Biochemist: A phenylalanine on one of the target's helices lies amid the hydrophobic side chains of a small binder's sheet. The target is replication factor A protein 3 from Encephalitozoon.

Target sequence: MIFAISYSIPMHPLDVENYEGQDVTIIGRFESVEDGVVILKCMDKEIQVRHRSIESYKTGIVRVNGIVENGVVVENSVFPIGNEFDMETYGRFVAVAAKYQDLF

Starting minibinder: QDYEVKEEGNNLVAYMFLILPDEDGGKPEVSFIKLVVDKKTIKIIRANVVSIGPGDFWYSNDVLNSPKYKPAIDKAMALVKAKLAQ

Predicted starting complex, target first:
């Protein structure tokens, strides 16, 4: 049985181009939206997301699963995350996980 | 396993990266635990986790009493105590 499609790579915000064409997971805080592109912040870095519906993003902190195309995450799914989510710990997790990319 | 222990105000904070094997040989769960300990009382203030496993992203703001993460919490506490002994 194959579960590979559901196992997204945690993306490091500084290195989005290194994930081109890959299925990634990002978590960030909604900052703005313009022309179908949402700006999310994670660890003081901005990530561009081509969104479908904007409603979930406006709740604040969201998790996005998507594919990186031309430096932009194209949304497959989005989920609201509560305001108590530890963004700092997530940022540290992603930075360390980048050393173990072969696990994903 | 990667880890770090930092001093933050009145607390020591331990971070621990975990790779938890799948019992059936599938892809592992990859987790990152944060443990916050009061330096004076040596009591755990909180333990939270961020985790990615097969088919799921998961997190908890409180895993202090989790049997699943108890071995990792014990290790992190040992690292905190070692830091305090320096």
């Amino acid at each position: 049985m194959i579960f590979a499609i559901s196992y997204s790579i945690p993306m490091h915000p500084l290195d989005v181009e290194n994930y081109e064409g890959q299925d990634v997971t990002i978590i960030g805080r909604f900052e703005s939206v313009e022309d179908g592109v949402v700006i999310l912040k994670c660890m003081d870095k901005e990530i561009q997301v081509r969104h479908r519906s904007i409603e979930s993003y406006k709740t604040g902190i969201v998790r996005v699963n998507g594919i990186v195309e031309n430096g932009v995450v194209v949304e497959n799914s989005v989920f609201p995350i509560g305001n108590e989510f530890d963004m700092e710990t997530y940022g540290r997790f992603v930075a360390v996980a980048a050393k173990y990319q072969d696990l994903f | 396993q990667d880890y770090e222990v930092k001093e933050e105000g009145n607390n020591l904070v331990a971070y621990m990266f975990l790779i938890l094997p799948d019992e059936d040989g599938g892809k592992p769960e990859v987790s990152f635990i944060k443990l916050v300990v009061d330096k004076k009382t040596i009591k755990i203030i909180r333990a939270n986790v961020v985790s990615i496993g097969p088919g799921d992203f998961w997190y908890s703001n409180d895993v202090l009493n989790s049997p699943k993460y108890k071995p990792a919490i014990d290790k992190a506490m040992a690292l905190v105590k070692a830091k305090l002994a320096q």

Structural biologist: Every structure and outcome here is computed, and none has been confirmed by experiment. Swaps are in the binder, and each mutant comes from the best design so far, the parent.

Biochemist: Take alanine in place of Glu4, arginine in place of Pro28 and lysine in place of Gly53. Glu4 pairs with target Arg92, while Pro28's backbone hydrogen-bonds to target Tyr7, which Gly53 grazes. Would this mutant outcompete the parent?

Structural biologist: No, it is predicted to lose badly. No reliable binding arrangement emerges, so contacts cannot explain why.

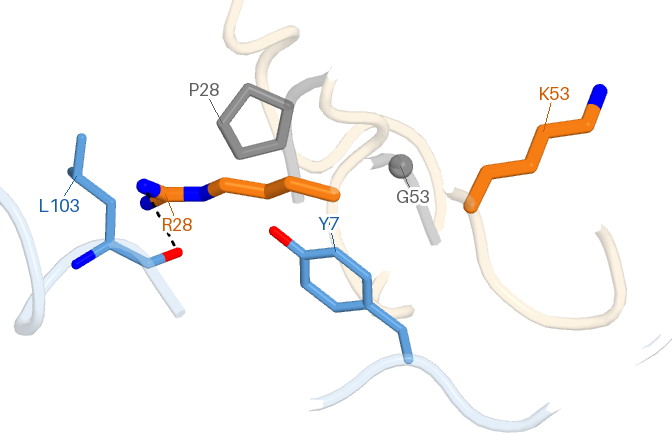
Arginine in place of Pro28 and lysine in place of Gly53 near target Tyr7 and Leu103, with old side chains gray, new ones orange and target residues blue. Throughout, dashed lines are the polar contacts of just the one model drawn; the text goes by what most predictions agree on, which may be fewer bonds.

Biochemist: Consider leucine in place of both Phe17 and Ile52, with arginine in place of Lys34. The first two touch target Phe93 and its neighbours; Lys34 pairs with target Asp86. Does that favour binding?

Structural biologist: It strongly disfavours predicted binding. The binder's placement becomes uncertain, and no single swap can be blamed.

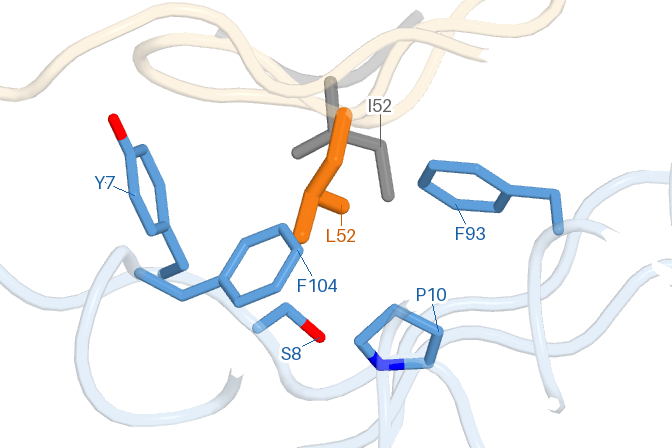
Leucine in place of Ile52, near target Tyr7, Pro10, Phe93 and Phe104.

Biochemist: What do lysine in place of Phe17, leucine in place of Lys27 and isoleucine in place of Val30 do? Phe17 and Val30 touch target Phe93; Lys27 hydrogen-bonds to target Phe104's backbone.

Structural biologist: They greatly weaken modelled binding, leaving no dependable complex. A charge at position 17, against hydrophobic surface, may contribute.

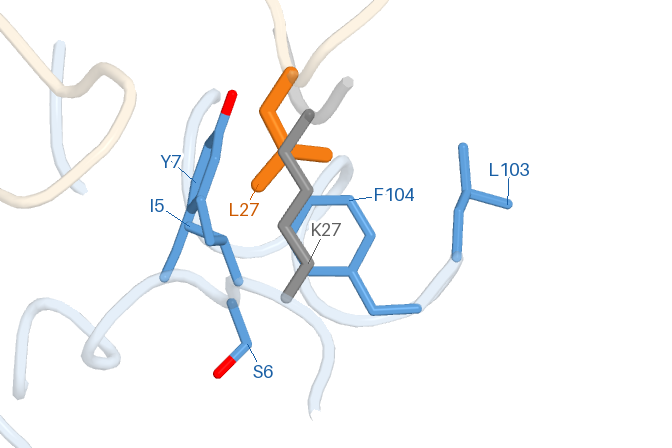
Leucine in place of Lys27, near target Tyr7, Leu103 and Phe104.

Biochemist: Would phenylalanine in place of Tyr15 and methionine in place of Phe32 be preferred? Tyr15 hydrogen-bonds to target Arg92, and Phe32 lies against target Thr89, Arg92, Phe93 and Val96.

Structural biologist: Yes, this mutant is predicted to bind better and becomes the parent. Phe15 loses the hydrogen bond but covers target Glu88, Thr89 and Arg92, and Met32 keeps the old contacts. Binder Lys6 and Lys34 gain salt bridges to target Glu88. Together the swaps may fit this helix more closely.

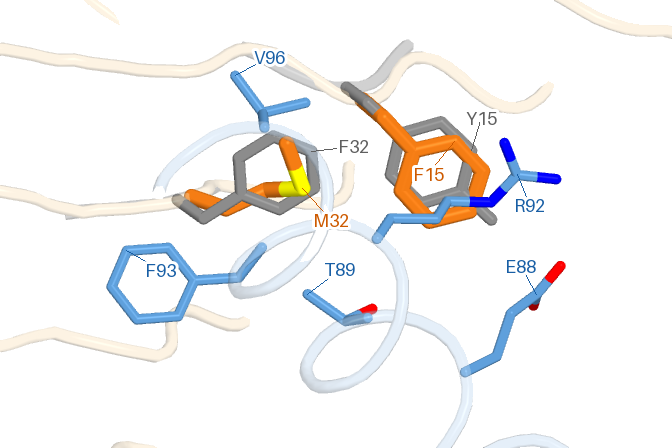
Methionine in place of Phe32 and phenylalanine in place of Tyr15, near target Glu88, Thr89, Arg92 and Phe93.

Biochemist: Now take arginine in place of Glu4, methionine in place of Phe15 and phenylalanine in place of Met32. All the old residues contact target Arg92. Would that outcompete the parent?

Structural biologist: No, it is expected to lose heavily, with no trustworthy placement. Turning a salt bridge into repulsion is one possible cause.

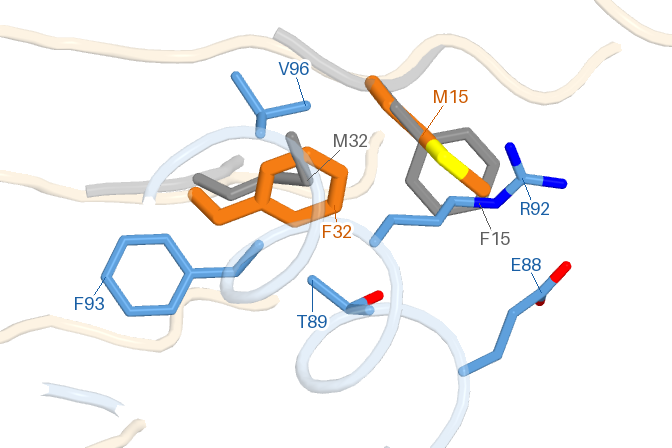
Phenylalanine in place of Met32 and methionine in place of Phe15, overlaid on the parent's pose near target Thr89, Arg92 and Phe93.

Biochemist: Do histidine in place of Ile52 and leucine in place of Phe57 favour binding? Ile52 touches target Pro10, Phe93 and Phe104; Phe57 touches target Ile27, Arg63, Phe85 and Tyr90.

Structural biologist: The prediction leans neither way, so the parent stays. His52 adds target Tyr7 and a hydrogen bond to target Ser8's backbone. Leu57 reaches target Thr25 and Phe93 but leaves Phe85. Gains and losses may cancel.

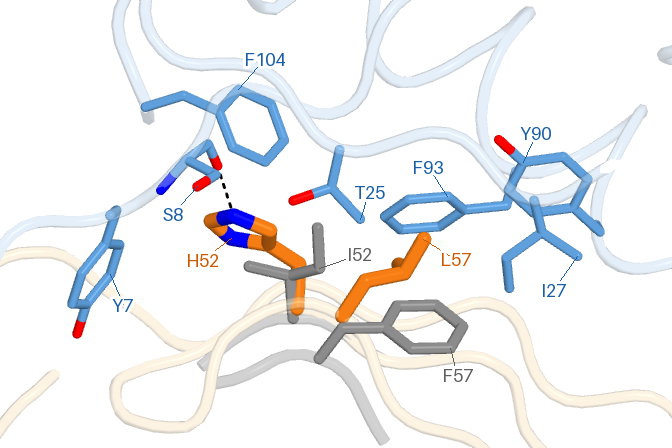
Leucine in place of Phe57 and histidine in place of Ile52, near target Ser8, Thr25, Ile27 and Phe93.

Biochemist: What do methionine in place of Phe15, leucine in place of Ile19 and alanine in place of Val50 do? The old residues touch target Arg92, Leu103 and Phe93, respectively.

Structural biologist: Computed binding weakens sharply, without a convincing complex. Losing the ring at 15 or bulk at 50 could loosen the packing.

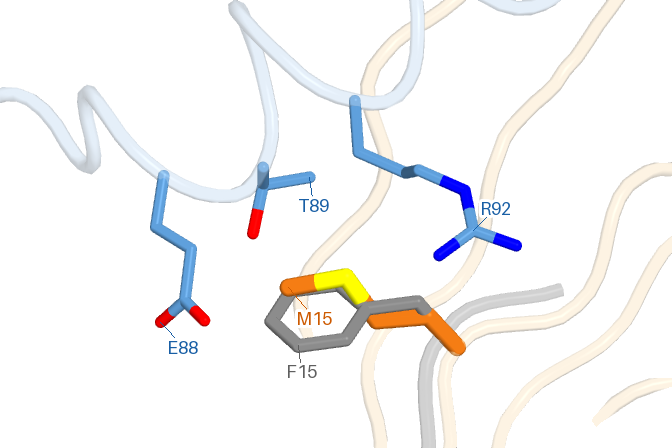
Methionine in place of Phe15, near target Glu88, Thr89 and Arg92.

Biochemist: Would tyrosine in place of Phe17, isoleucine in place of Phe57 and valine in place of Tyr59 be preferred? Phe17's partners include target Ala97, while Phe57 and Tyr59 share target Phe85.

Structural biologist: No, the parent is predicted to bind better. Tyr17 loses target Ala97, Ile57 moves to target Pro10 and Thr25, and Val59 loses target Ile81. The smaller, branched side chains probably cover this surface less well.

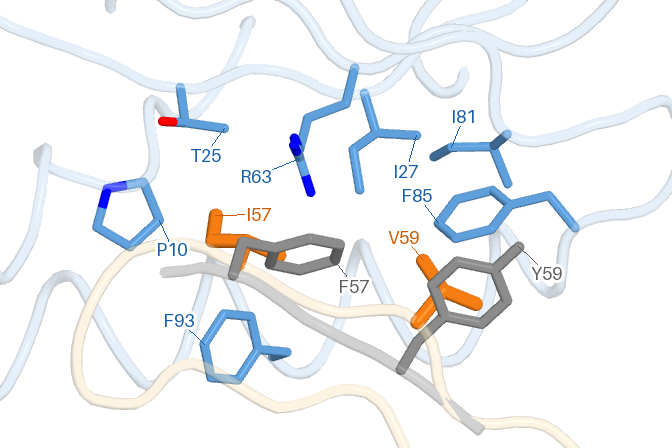
Isoleucine in place of Phe57 and valine in place of Tyr59, near target Thr25, Ile27, Ile81 and Phe85.

Biochemist: Suppose histidine in place of Ile52 and leucine in place of Phe57 return, with leucine in place of Phe17, which touches target Phe93, Val96, Ala97 and Tyr100. Would that outcompete the parent?

Structural biologist: Yes, the prediction says it would, and it becomes the parent. Leu17 touches only target Val96, His52 again bonds to target Ser8, and Leu57 meets target Thr25, Ile27 and Phe93. The pair alone is neutral, so Leu17 makes the difference in this setting. Perhaps its smaller size lets the sheet settle differently, as binder Lys27 gains a hydrogen bond to target Asp102's backbone.

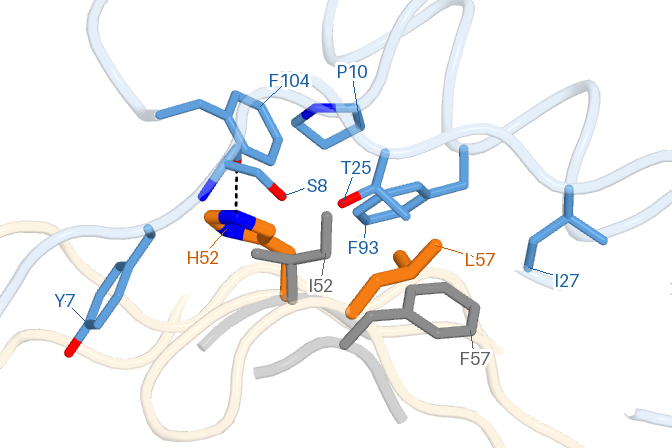
Leucine in place of Phe57 and histidine in place of Ile52, near target Ser8, Pro10, Ile27 and Phe93.

Biochemist: Do methionine in place of Ser51 and tryptophan in place of His52 favour binding? Ser51 grazes target Phe93, and His52 bonds to target Ser8.

Structural biologist: Predicted binding hardly moves, and the parent stays. Met51 finds no lasting partner. Trp52 loses the hydrogen bond but reaches target Ile9 and Thr25, so broader packing may compensate.

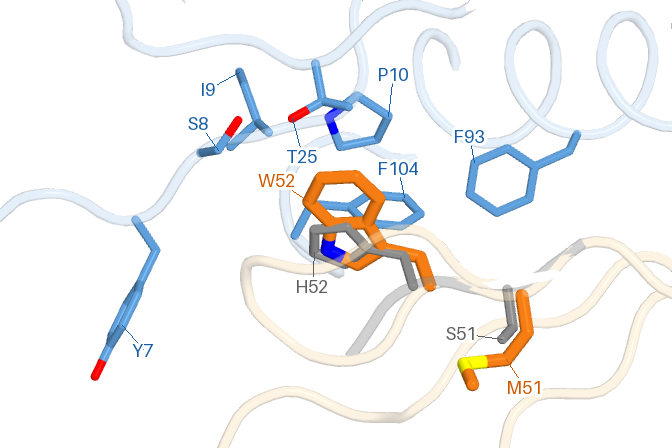
Tryptophan in place of His52 and methionine in place of Ser51, near target Ser8, Ile9, Thr25 and Phe93.

Biochemist: What do lysine in place of Arg46, proline in place of Asn48 and glycine in place of Asp56 do? Arg46 has no stable contact; Asn48 hydrogen-bonds to target Asp86, and Asp56 to target Ser8 and Asn65.

Structural biologist: Modelled binding holds steady, so none is kept. Lys46 forms a salt bridge with target Asp86 and Pro48 rests against that residue, possibly offsetting the bonds lost at 56.

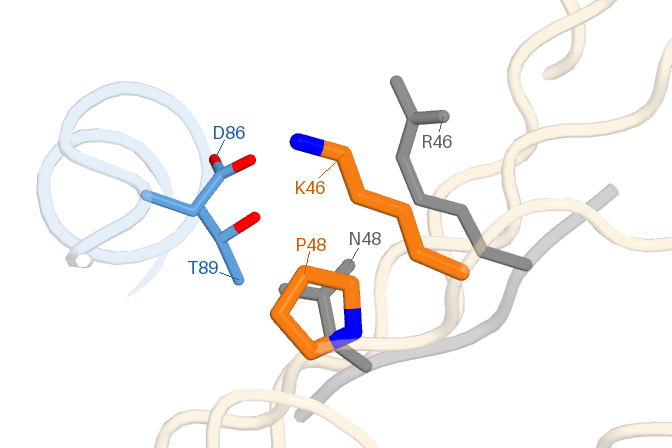
Proline in place of Asn48 and lysine in place of Arg46, near target Asp86 and Thr89.

Biochemist: Would histidine in place of Glu8, leucine in place of Asn48 and tryptophan in place of Pro54 be preferred? Glu8 sits near target Glu88, Asn48 bonds to target Asp86, and Pro54 touches target Tyr7.

Structural biologist: No, the parent is expected to bind far better. Trp54 keeps its partner, but His8 has none, Leu48 only brushes target Asp86, and binder Lys34 loses target Glu88. Lost polar pairing at this acidic patch may matter.

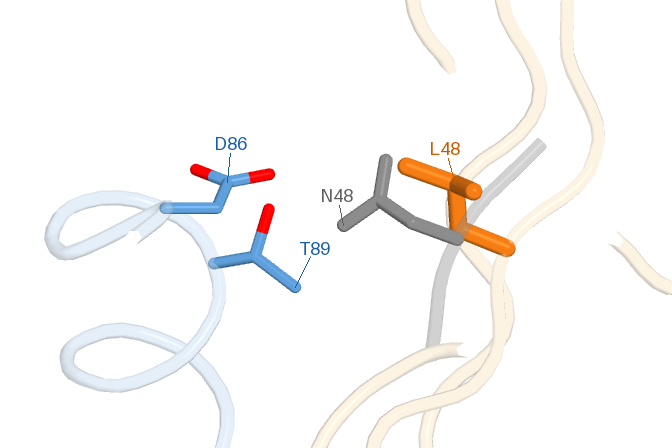
Leucine in place of Asn48, near target Asp86 and Thr89.

Biochemist: Take valine in place of Ile45, lysine in place of Arg46 and proline in place of Asn48. Of these loop residues, only Asn48 holds the target, at Asp86. Would this mutant outcompete the parent?

Structural biologist: Yes, it is predicted to, and becomes the parent. Pro48 and binder Lys34 lie against target Asp86, Lys46 skims it, and Val45 makes no lasting contact. Unlike the earlier Pro48 mutant, this keeps Asp56 and adds Val45; either could explain the difference.

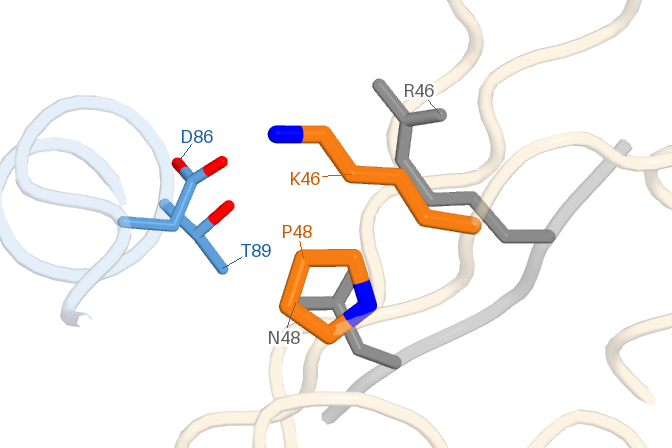
Proline in place of Asn48 and lysine in place of Arg46, beside target Asp86 and Thr89.

Biochemist: Does glutamate in place of both Lys6 and Ala82, with serine in place of Gly53, favour binding? Lys6 pairs with target Glu88, Gly53 grazes target Tyr7, and Ala82 has no partner.

Structural biologist: It heavily disfavours computed binding. Glu6 pairs with target Arg92 but sits near target Glu88, where repulsion may be costly. Neither Ser53 nor Glu82 engages the target, and binder Asp56 loses target Asn65.

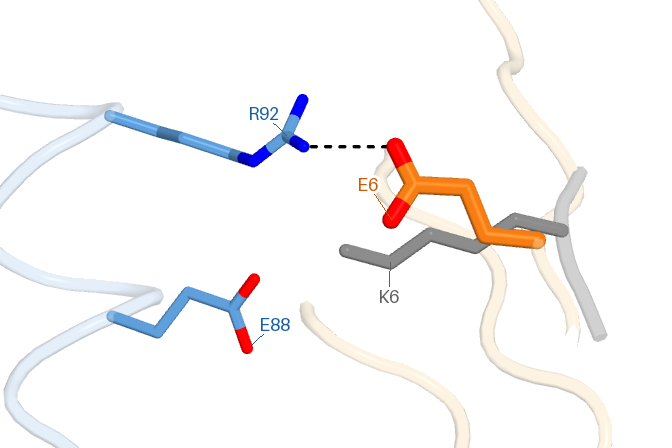
Glutamate in place of Lys6, near target Glu88 and Arg92.

Biochemist: What do glutamine in place of Leu17 and leucine in place of Asn61 do? The old residues touch target Val96 and Glu84, respectively.

Structural biologist: They greatly weaken predicted binding, and the binder shifts. Gln17 still meets target Val96, but a polar amide probably suits it poorly. Leu61 loses target Glu84.

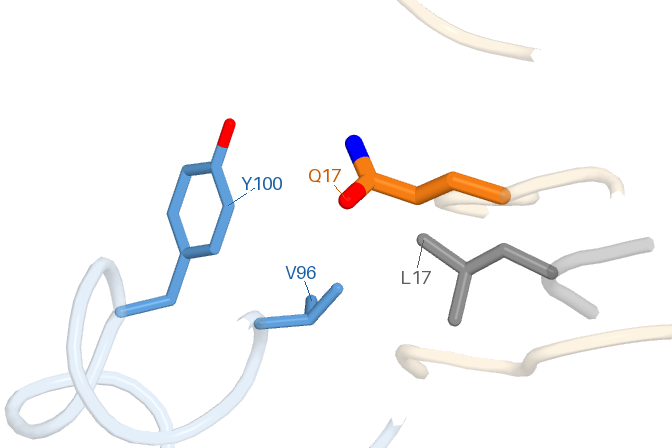
Glutamine in place of Leu17, near target Val96 and Tyr100.

Biochemist: Would aspartate in place of Glu4, arginine in place of Pro28 and threonine in place of Val50 be preferred? Glu4 now grazes target Arg92, Pro28 touches target Leu103, and Val50 meets target Thr89, Tyr90 and Phe93.

Structural biologist: No, the parent's modelled binding is far better. Asp4 pairs with target Arg92, but Arg28 scarcely reaches target Leu103 and Thr50 loses target Thr89. Polar groups may be unwelcome at these largely hydrophobic spots.

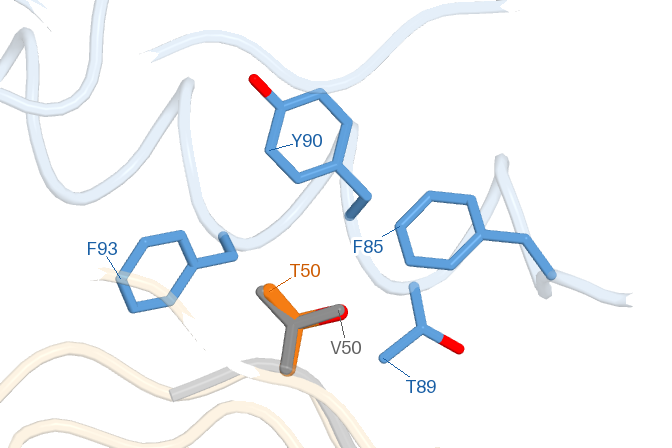
Threonine in place of Val50, near target Phe85, Thr89, Tyr90 and Phe93.

Biochemist: Consider glutamate in place of both Lys43 and Ala82, with proline in place of Asn61. Only Asn61 contacts the target, at Glu84. Would that outcompete the parent?

Structural biologist: No, it is predicted to lose. None of the new residues holds the target, and binder Leu57 loses target Ile26. Giving up the contact at 61 may contribute.

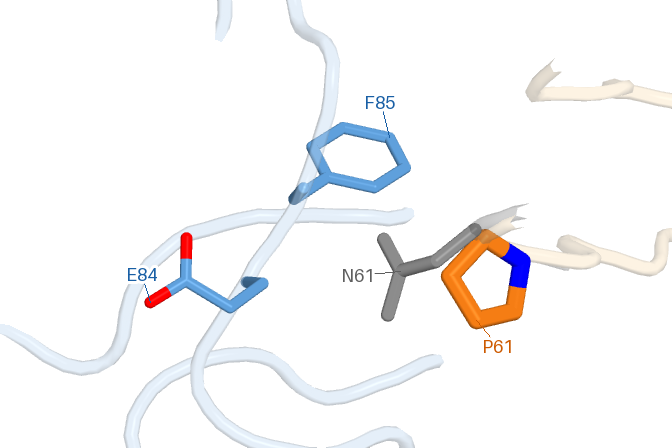
Proline in place of Asn61, near target Glu84 and Phe85.

Biochemist: Which design is best overall?

Structural biologist: The one carrying Phe15, Leu17, Met32, Val45, Lys46, Pro48, His52 and Leu57. It is predicted to bind far better than the start, with a confidently modelled interface.

Its sequence: QDYEVKEEGNNLVAFMLLILPDEDGGKPEVSMIKLVVDKKTIKIVKAPVVSHGPGDLWYSNDVLNSPKYKPAIDKAMALVKAKLAQ

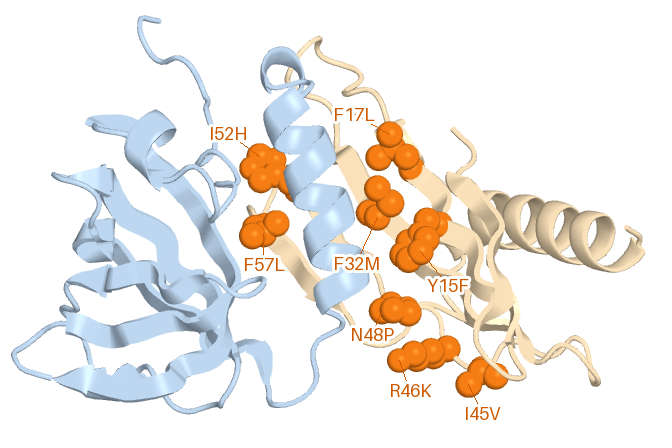
The whole final complex, with the target pale blue, the binder pale orange and side chains that differ from the start as orange spheres.

Biochemist: What does this target want from a binder?

Structural biologist: The predictions favour surrounding target Phe93 with hydrophobic Val30, Met32, Val50 and Leu57, alongside a ring at 52, either histidine or tryptophan. They favour Phe15 against target Thr89 and Arg92, and Leu17 against target Val96 when His52 and Leu57 accompany it. The target's acidic Asp86 and Glu88 suit binder lysines at 6 and 34, with Pro48 nearby, while binder Lys27, Asp56 and Tyr59 supply hydrogen bonds.

They disfavour mutants with polar side chains at 17, a smaller or polar one at 50, methionine at 15, arginine at 28, glutamate at 6 or a replacement for Asn61. Each of those swaps comes with others, so each is a warning rather than an isolated cause.